Interviewer: A methionine sits in a loop of our target, the HicB-like antitoxin domain-containing protein from Eubacteriales, at a site that also takes in strands and a helix.

The target sequence is: MKFFYPVIVTKKEEGYYAEFPDLEMCTAKGETLDDVLENAREVAYTWIDTELQEDDPQLPASSDKADLQAEAGPDQDVREILITYRMMDGWEE

The starting minibinder is: SNNLNREISLEEALEILQKIFDEIADYIVKELPEPKERKIFRAGLGEGLPIMMALVEETFGDDLTKNDIQQLDVFVSKQAIFIKRILKKLN

Predicted structure:
């Protein structure tokens, strides 16, 4: 399964911070832009994996990238993150 | 080895953080019986997460590589997701 969620990337003096507006408490840090995006994808995968393990999983709707970018500050950039989820990865109960 | 002044390893740092988050999970289950209390805790955890990540970097930054610190940050982010799941299940 494939999921798309926007992430808000904020440039700070010591690196980058990423926060998913649609995925509660789903954040990442990285020294470079590439690092923070890779880390954000890993954390978002965990978020989706833990939700899909529930009896009644509720995946949030994704926000519009363009709407988020319009509200973004000067140090912020909005990126779409593709999460490819493998349902059969050891979870057949 | 057990040298009190030796640098901490990534594995040791992860074990410390795992224990802290296990204690947070236990506290939530045992000490926050009311949905209103859990909602307040959830909001506070979300606001406190960037502070916690900064504290991890300050605490372990002199002992570990930059790649190791990134692994600790990812671990903390994943634990926060797990705590959110516990709070949701209790409501």

How do they meet?

Designer: Every structure and outcome here is a model's prediction, with no experimental check behind it. That methionine is the target's Met25. The binder's second helix lies against it and the target's strands, while the third runs along the target's helix. Each trial is compared with the baseline, the best design so far.

Interviewer: What happens with asparagine in place of the binder's Arg42, tryptophan in place of Gly46 and asparagine in place of Glu57?

Designer: That variant is less likely to bind, by the model, and has no reliable pose. Arg42 and Glu57, on the second helix, form salt bridges with the target's Glu24 and Lys29, which neutral asparagines cannot keep. Tryptophan may also crowd the target's Met25.

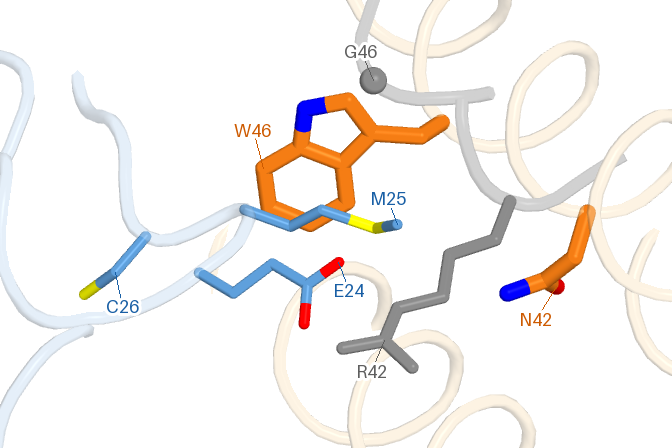
Asparagine in place of Arg42 and tryptophan in place of Gly46 are overlaid on the baseline pose, with old side chains gray, new ones orange and target Glu24, Met25 and Cys26 blue. Only one of the repeated predictions is pictured each time, with dashes for its possible hydrogen bonds; the description keeps to bonds found in a majority of the models.

Interviewer: And threonine in place of Arg42, with histidine in place of Leu49?

Designer: The model makes binding less likely. Arg42 reaches the target's Glu24 and Met25, while Leu49 grazes its Met25 and Thr27. Lost charge or added polarity could be responsible, but the new contacts are uncertain.

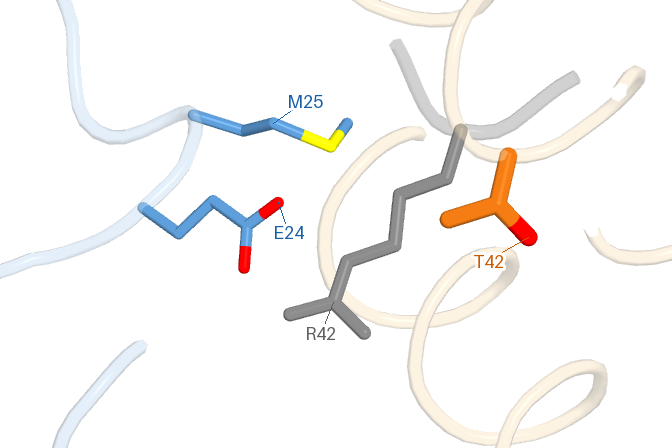
Threonine in place of Arg42 is shown with target Glu24 and Met25.

Interviewer: What about tryptophan in place of Met53, alone?

Designer: It is less likely to bind, by the model. Met53, on the second helix, rests against the target's Lys29. A rigid ring may fit this baseline less easily than flexible methionine, though no dependable pose confirms that.

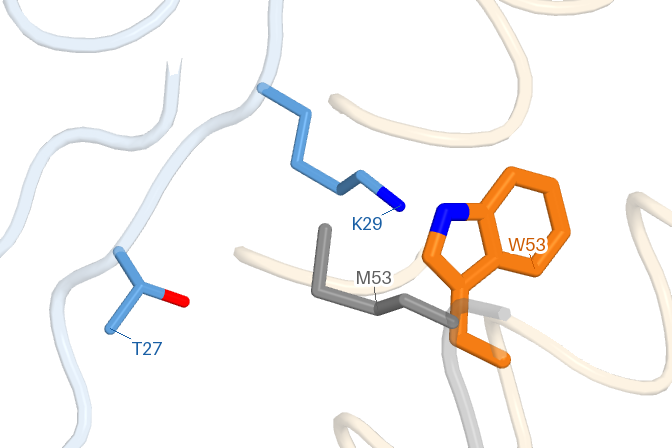
Tryptophan in place of Met53 is overlaid on the baseline pose beside target Thr27 and Lys29.

Interviewer: On the third helix, what of serine in place of Gln70, arginine in place of Lys78 and tryptophan in place of Ala80?

Designer: Together they lower the predicted likelihood of binding. Gln70 hydrogen-bonds to the target's Asn39, Lys78 pairs with its Glu42, and Ala80 just brushes its Met25. Arginine keeps the charge, but serine may be too short and tryptophan too bulky. The trial cannot separate these effects.

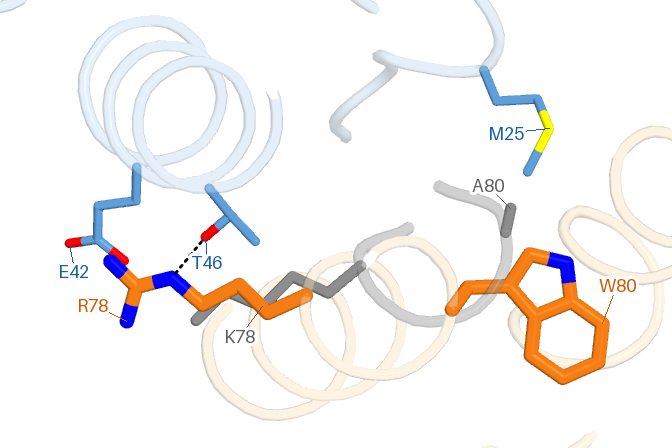
Arginine in place of Lys78 and tryptophan in place of Ala80 appear with target Met25, Glu42 and Thr46.

Interviewer: Take lysine in place of Val74, phenylalanine in place of Ser77 and threonine in place of Lys84.

Designer: By the model, this design is less likely to bind. Val74 lies against the target's Asn39 and Glu42, Ser77 hydrogen-bonds to its Thr27 backbone, and Lys84 leans on its Glu24 and Met25. Phenylalanine cannot make that hydrogen bond, though any of the changes could contribute.

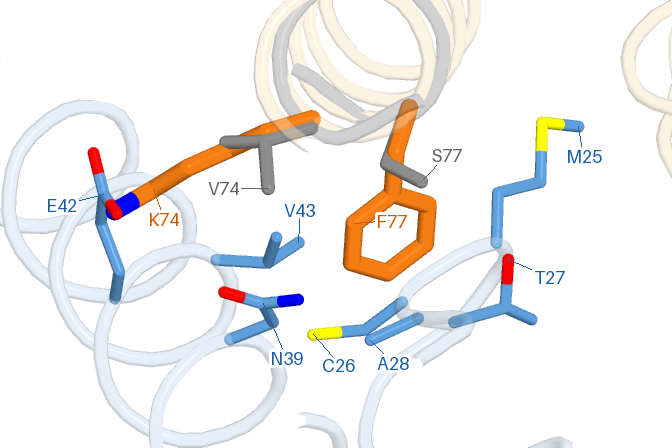
Phenylalanine in place of Ser77 and lysine in place of Val74 are overlaid on the baseline pose near target Thr27, Asn39, Glu42 and Val43.

Interviewer: And just lysine in place of Ser77?

Designer: Binding is less likely in the prediction. Serine sits between the target's Thr27 backbone and Val43, a space that probably suits a small hydroxyl better than a long, charged chain.

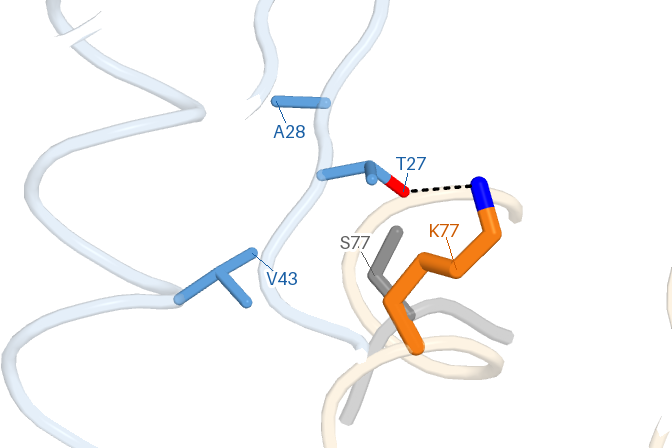
Lysine in place of Ser77 is shown with target Thr27, Ala28 and Val43.

Interviewer: What about lysine in place of Pro33, proline in place of Gly46 and tryptophan in place of Met53?

Designer: This one is far more likely to bind, by the model, and becomes the baseline. Pro46 nestles against the target's Met25, which glycine hardly reaches. Trp53 spreads across the target's Tyr17, Thr27, Ala28 and Lys29, whereas methionine meets only Lys29. Binder position 33, in a loop, makes no lasting contact either way.

Elsewhere, the binder's Leu49, Asp73 and Phe82 gain contacts with the target's Met25, Lys29 and Thr50, respectively, while binder Arg85 loses its salt bridge to target Glu54. Since tryptophan alone does worse, its fit seems to depend on its companions. Proline might adjust how the second helix sits, but the credit belongs to the combination.

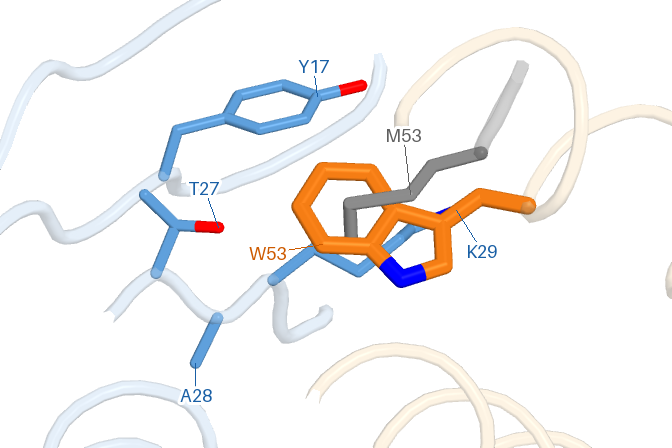
Tryptophan in place of Met53 appears with target Tyr17, Thr27, Ala28 and Lys29.

Interviewer: From there, what of glycine in place of Pro46, alanine in place of Pro50 and leucine in place of Gln70?

Designer: The predicted chance of binding falls sharply. Glycine removes the ring that meets the target's Met25, and leucine cannot make Gln70's hydrogen bonds to the target's Asp35 and Asn39. Pro50 has no stable contact in this baseline, although it could influence helix shape.

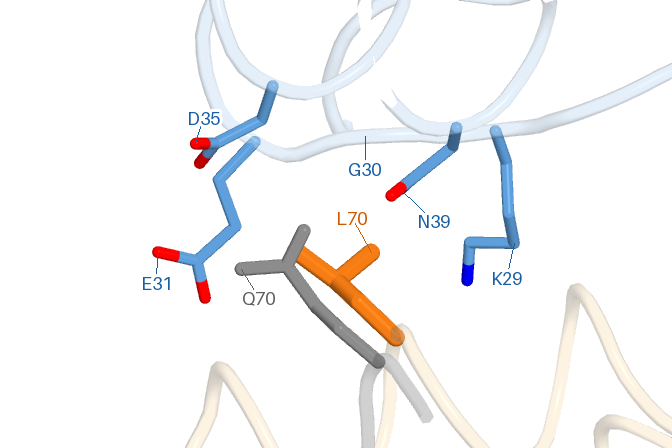
Leucine in place of Gln70 is overlaid on the baseline pose near target Glu31, Asp35 and Asn39.

Interviewer: How does tyrosine in place of Val74 fare?

Designer: It is far less likely to bind, by the model, which finds no convincing pose. Valine sits against Asn39 and Glu42 on the target's helix, where a large aromatic ring probably lacks room.

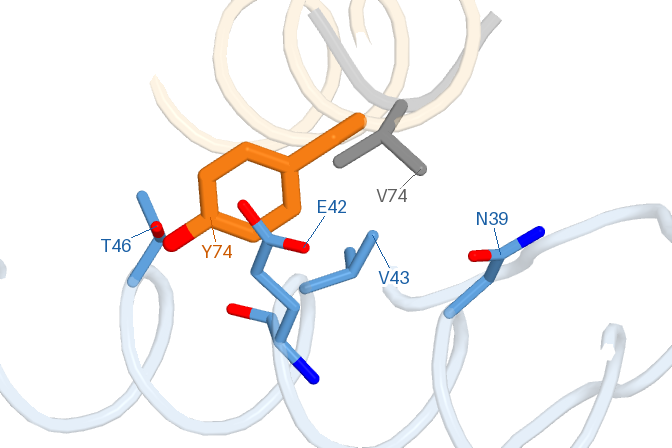
Tyrosine in place of Val74 is overlaid on the baseline pose beside target Asn39, Glu42, Val43 and Thr46.

Interviewer: Consider isoleucine in place of Leu49, asparagine in place of Gln70 and isoleucine in place of Arg85.

Designer: The model rates binding much less likely. In this baseline, Arg85 hydrogen-bonds to the target's Trp47 backbone and Thr50, and forms a salt bridge with its Glu51. Isoleucine can do none of that. The other changes reshape a side chain touching the target's Met25 and shorten one reaching its Asp35, so the blame may be shared.

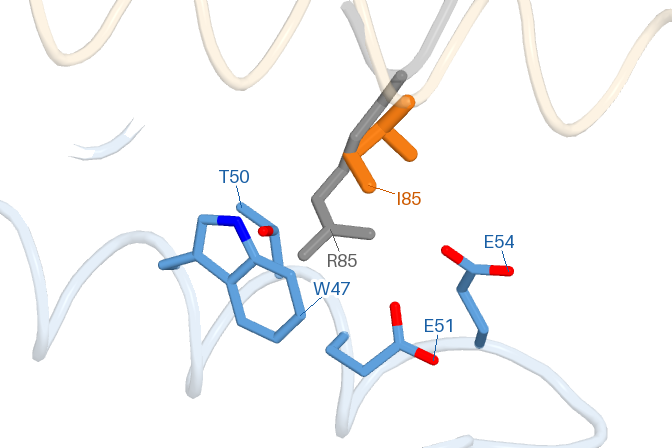
Isoleucine in place of Arg85 is shown with target Trp47, Thr50, Glu51 and Glu54.

Interviewer: And glutamate in place of Ser77?

Designer: Binding becomes far less likely, by the model. The hydroxyl that bonds to the target's Thr27 backbone is gone. Lysine also does worse here, so I infer that this spot disfavors long side chains of either charge.

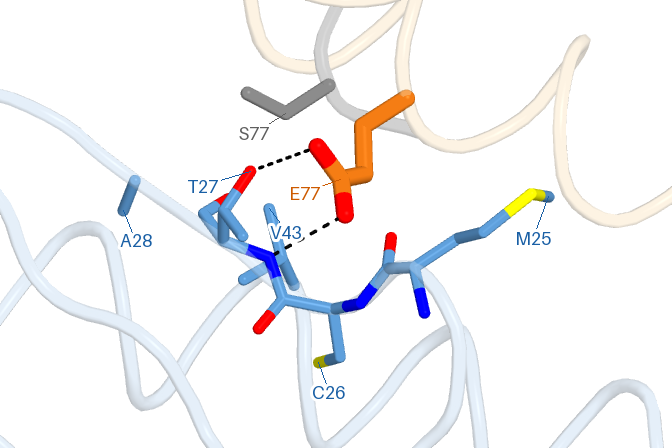
Glutamate in place of Ser77 appears with target Met25, Thr27, Ala28 and Val43.

Interviewer: What about glutamate in place of Asp68?

Designer: The model finds it more likely to bind, so it becomes the baseline. Neither side chain at this third-helix position keeps in touch with the target, so contacts don't explain the gain. Glutamate generally favors helices more than aspartate does, which might help.

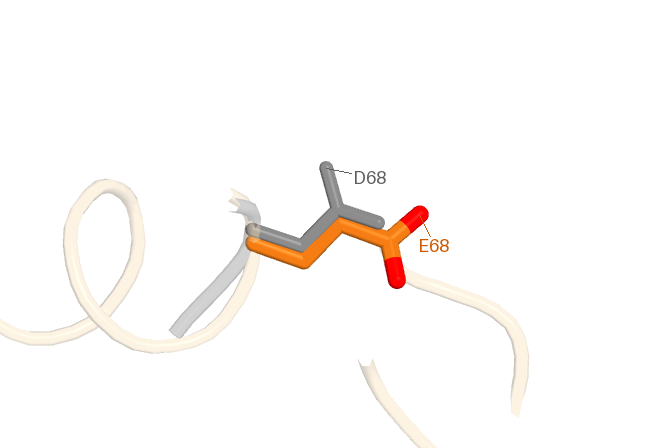
Glutamate in place of Asp68 is shown with no target residue close enough to draw.

Interviewer: And glutamate in place of Ile40, with leucine in place of Lys84?

Designer: That pair is more likely to bind, by the model, and both changes carry forward. Leucine touches the target's Glu24 and Met25 as lysine does, and may be a better nonpolar partner for methionine. Binder position 40, on the second helix, has no persistent contact before or after, yet may contribute. The gain comes despite the binder's Gln70 losing its hydrogen bond to target Asn39.

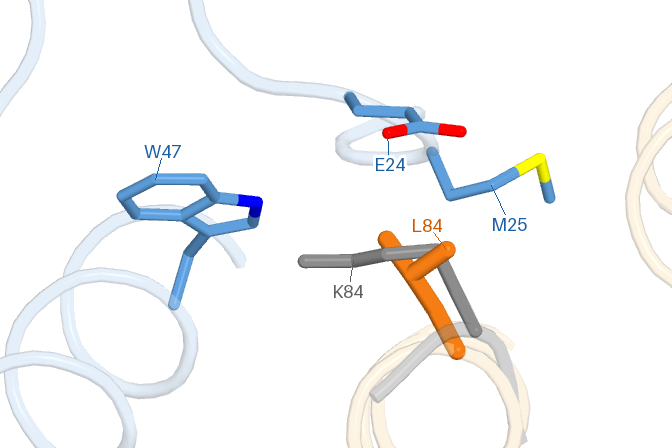
Leucine in place of Lys84 appears with target Glu24, Met25 and Trp47.

Interviewer: What happens with glycine in place of Pro46 and arginine in place of Ile81?

Designer: Binding is predicted to be far less likely. The binder gives up proline's contact with the target's Met25 and puts a charge where Ile81, on the third helix, meets the target's Trp47. Either could hurt.

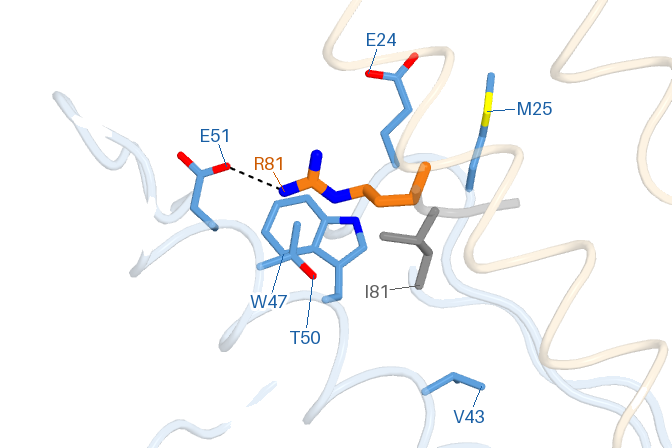
Arginine in place of Ile81 is shown with target Met25, Val43 and Trp47.

Interviewer: And arginine in place of Ile81 by itself?

Designer: It too is far less likely to bind, by the model, so this change suffices even with Pro46 kept. No trustworthy pose emerges, but the target's Trp47 probably prefers a compact hydrophobic neighbor to a charge that is costly to bury.

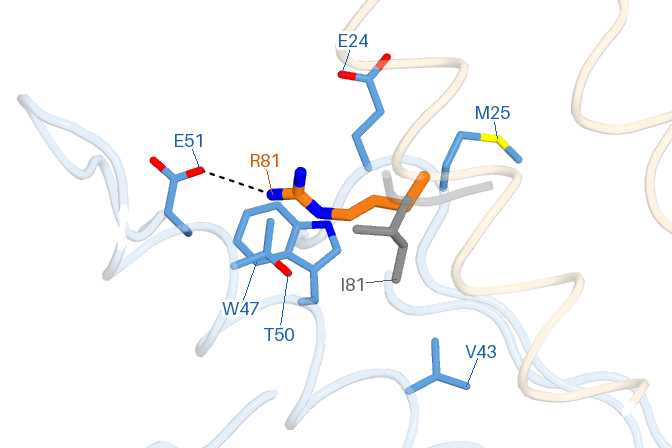
Arginine in place of Ile81 appears with target Glu24, Met25, Trp47 and Glu51.

Interviewer: What of threonine in place of Val74 and isoleucine in place of Ala80?

Designer: The variant is about as likely to bind, by the model, and the baseline stays. Threonine, similar in size to valine, keeps contact with the target's Glu42 but loses its Asn39. Ile80 settles against the target's Met25, and binder Gln70 now touches target Gly30. These effects may offset each other, or each may be small.

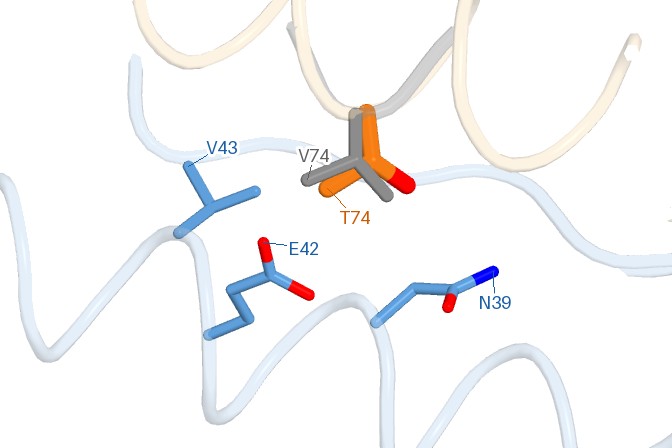
Threonine in place of Val74 is shown with target Asn39, Glu42 and Val43.

Interviewer: Which design ranks highest overall?

Designer: The one carrying Lys33, Glu40, Pro46, Trp53, Glu68 and Leu84. It is far more likely to bind than the start, by the model, and its interface is predicted with confidence.

Its sequence is: SNNLNREISLEEALEILQKIFDEIADYIVKELKEPKERKEFRAGLPEGLPIMWALVEETFGDDLTKNEIQQLDVFVSKQAIFILRILKKLN

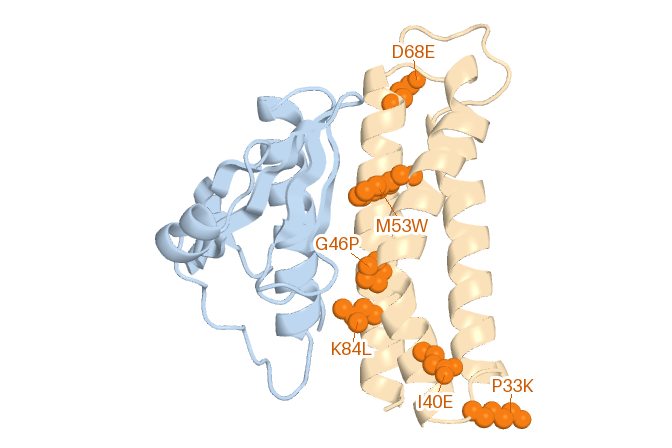
The whole final complex shows the target in pale blue and the binder in pale orange, with side chains that differ from the start as orange spheres.

Interviewer: So what does this target want from a binder?

Designer: The predictions favor nonpolar side chains around the target's Met25, supplied by the binder's Leu45, Pro46, Leu49 and Leu84. They favor Trp53 across the target's strands when it comes with Pro46 and Lys33. Along the binder's third helix, they prefer a compact residue at 74, a small hydrogen-bonding serine at 77 and a hydrophobic isoleucine at 81. Around these, the binder's Arg42, Lys66, Lys78, Arg85 and Lys89 pair with the target's Glu24, Glu31, Glu42, Glu51 and Glu54, respectively.

The clearest things to avoid are a large ring at binder position 74, a long charged chain at 77 and arginine at 81. Removing the salt bridges also looks unfavorable, though that evidence comes only from combined changes.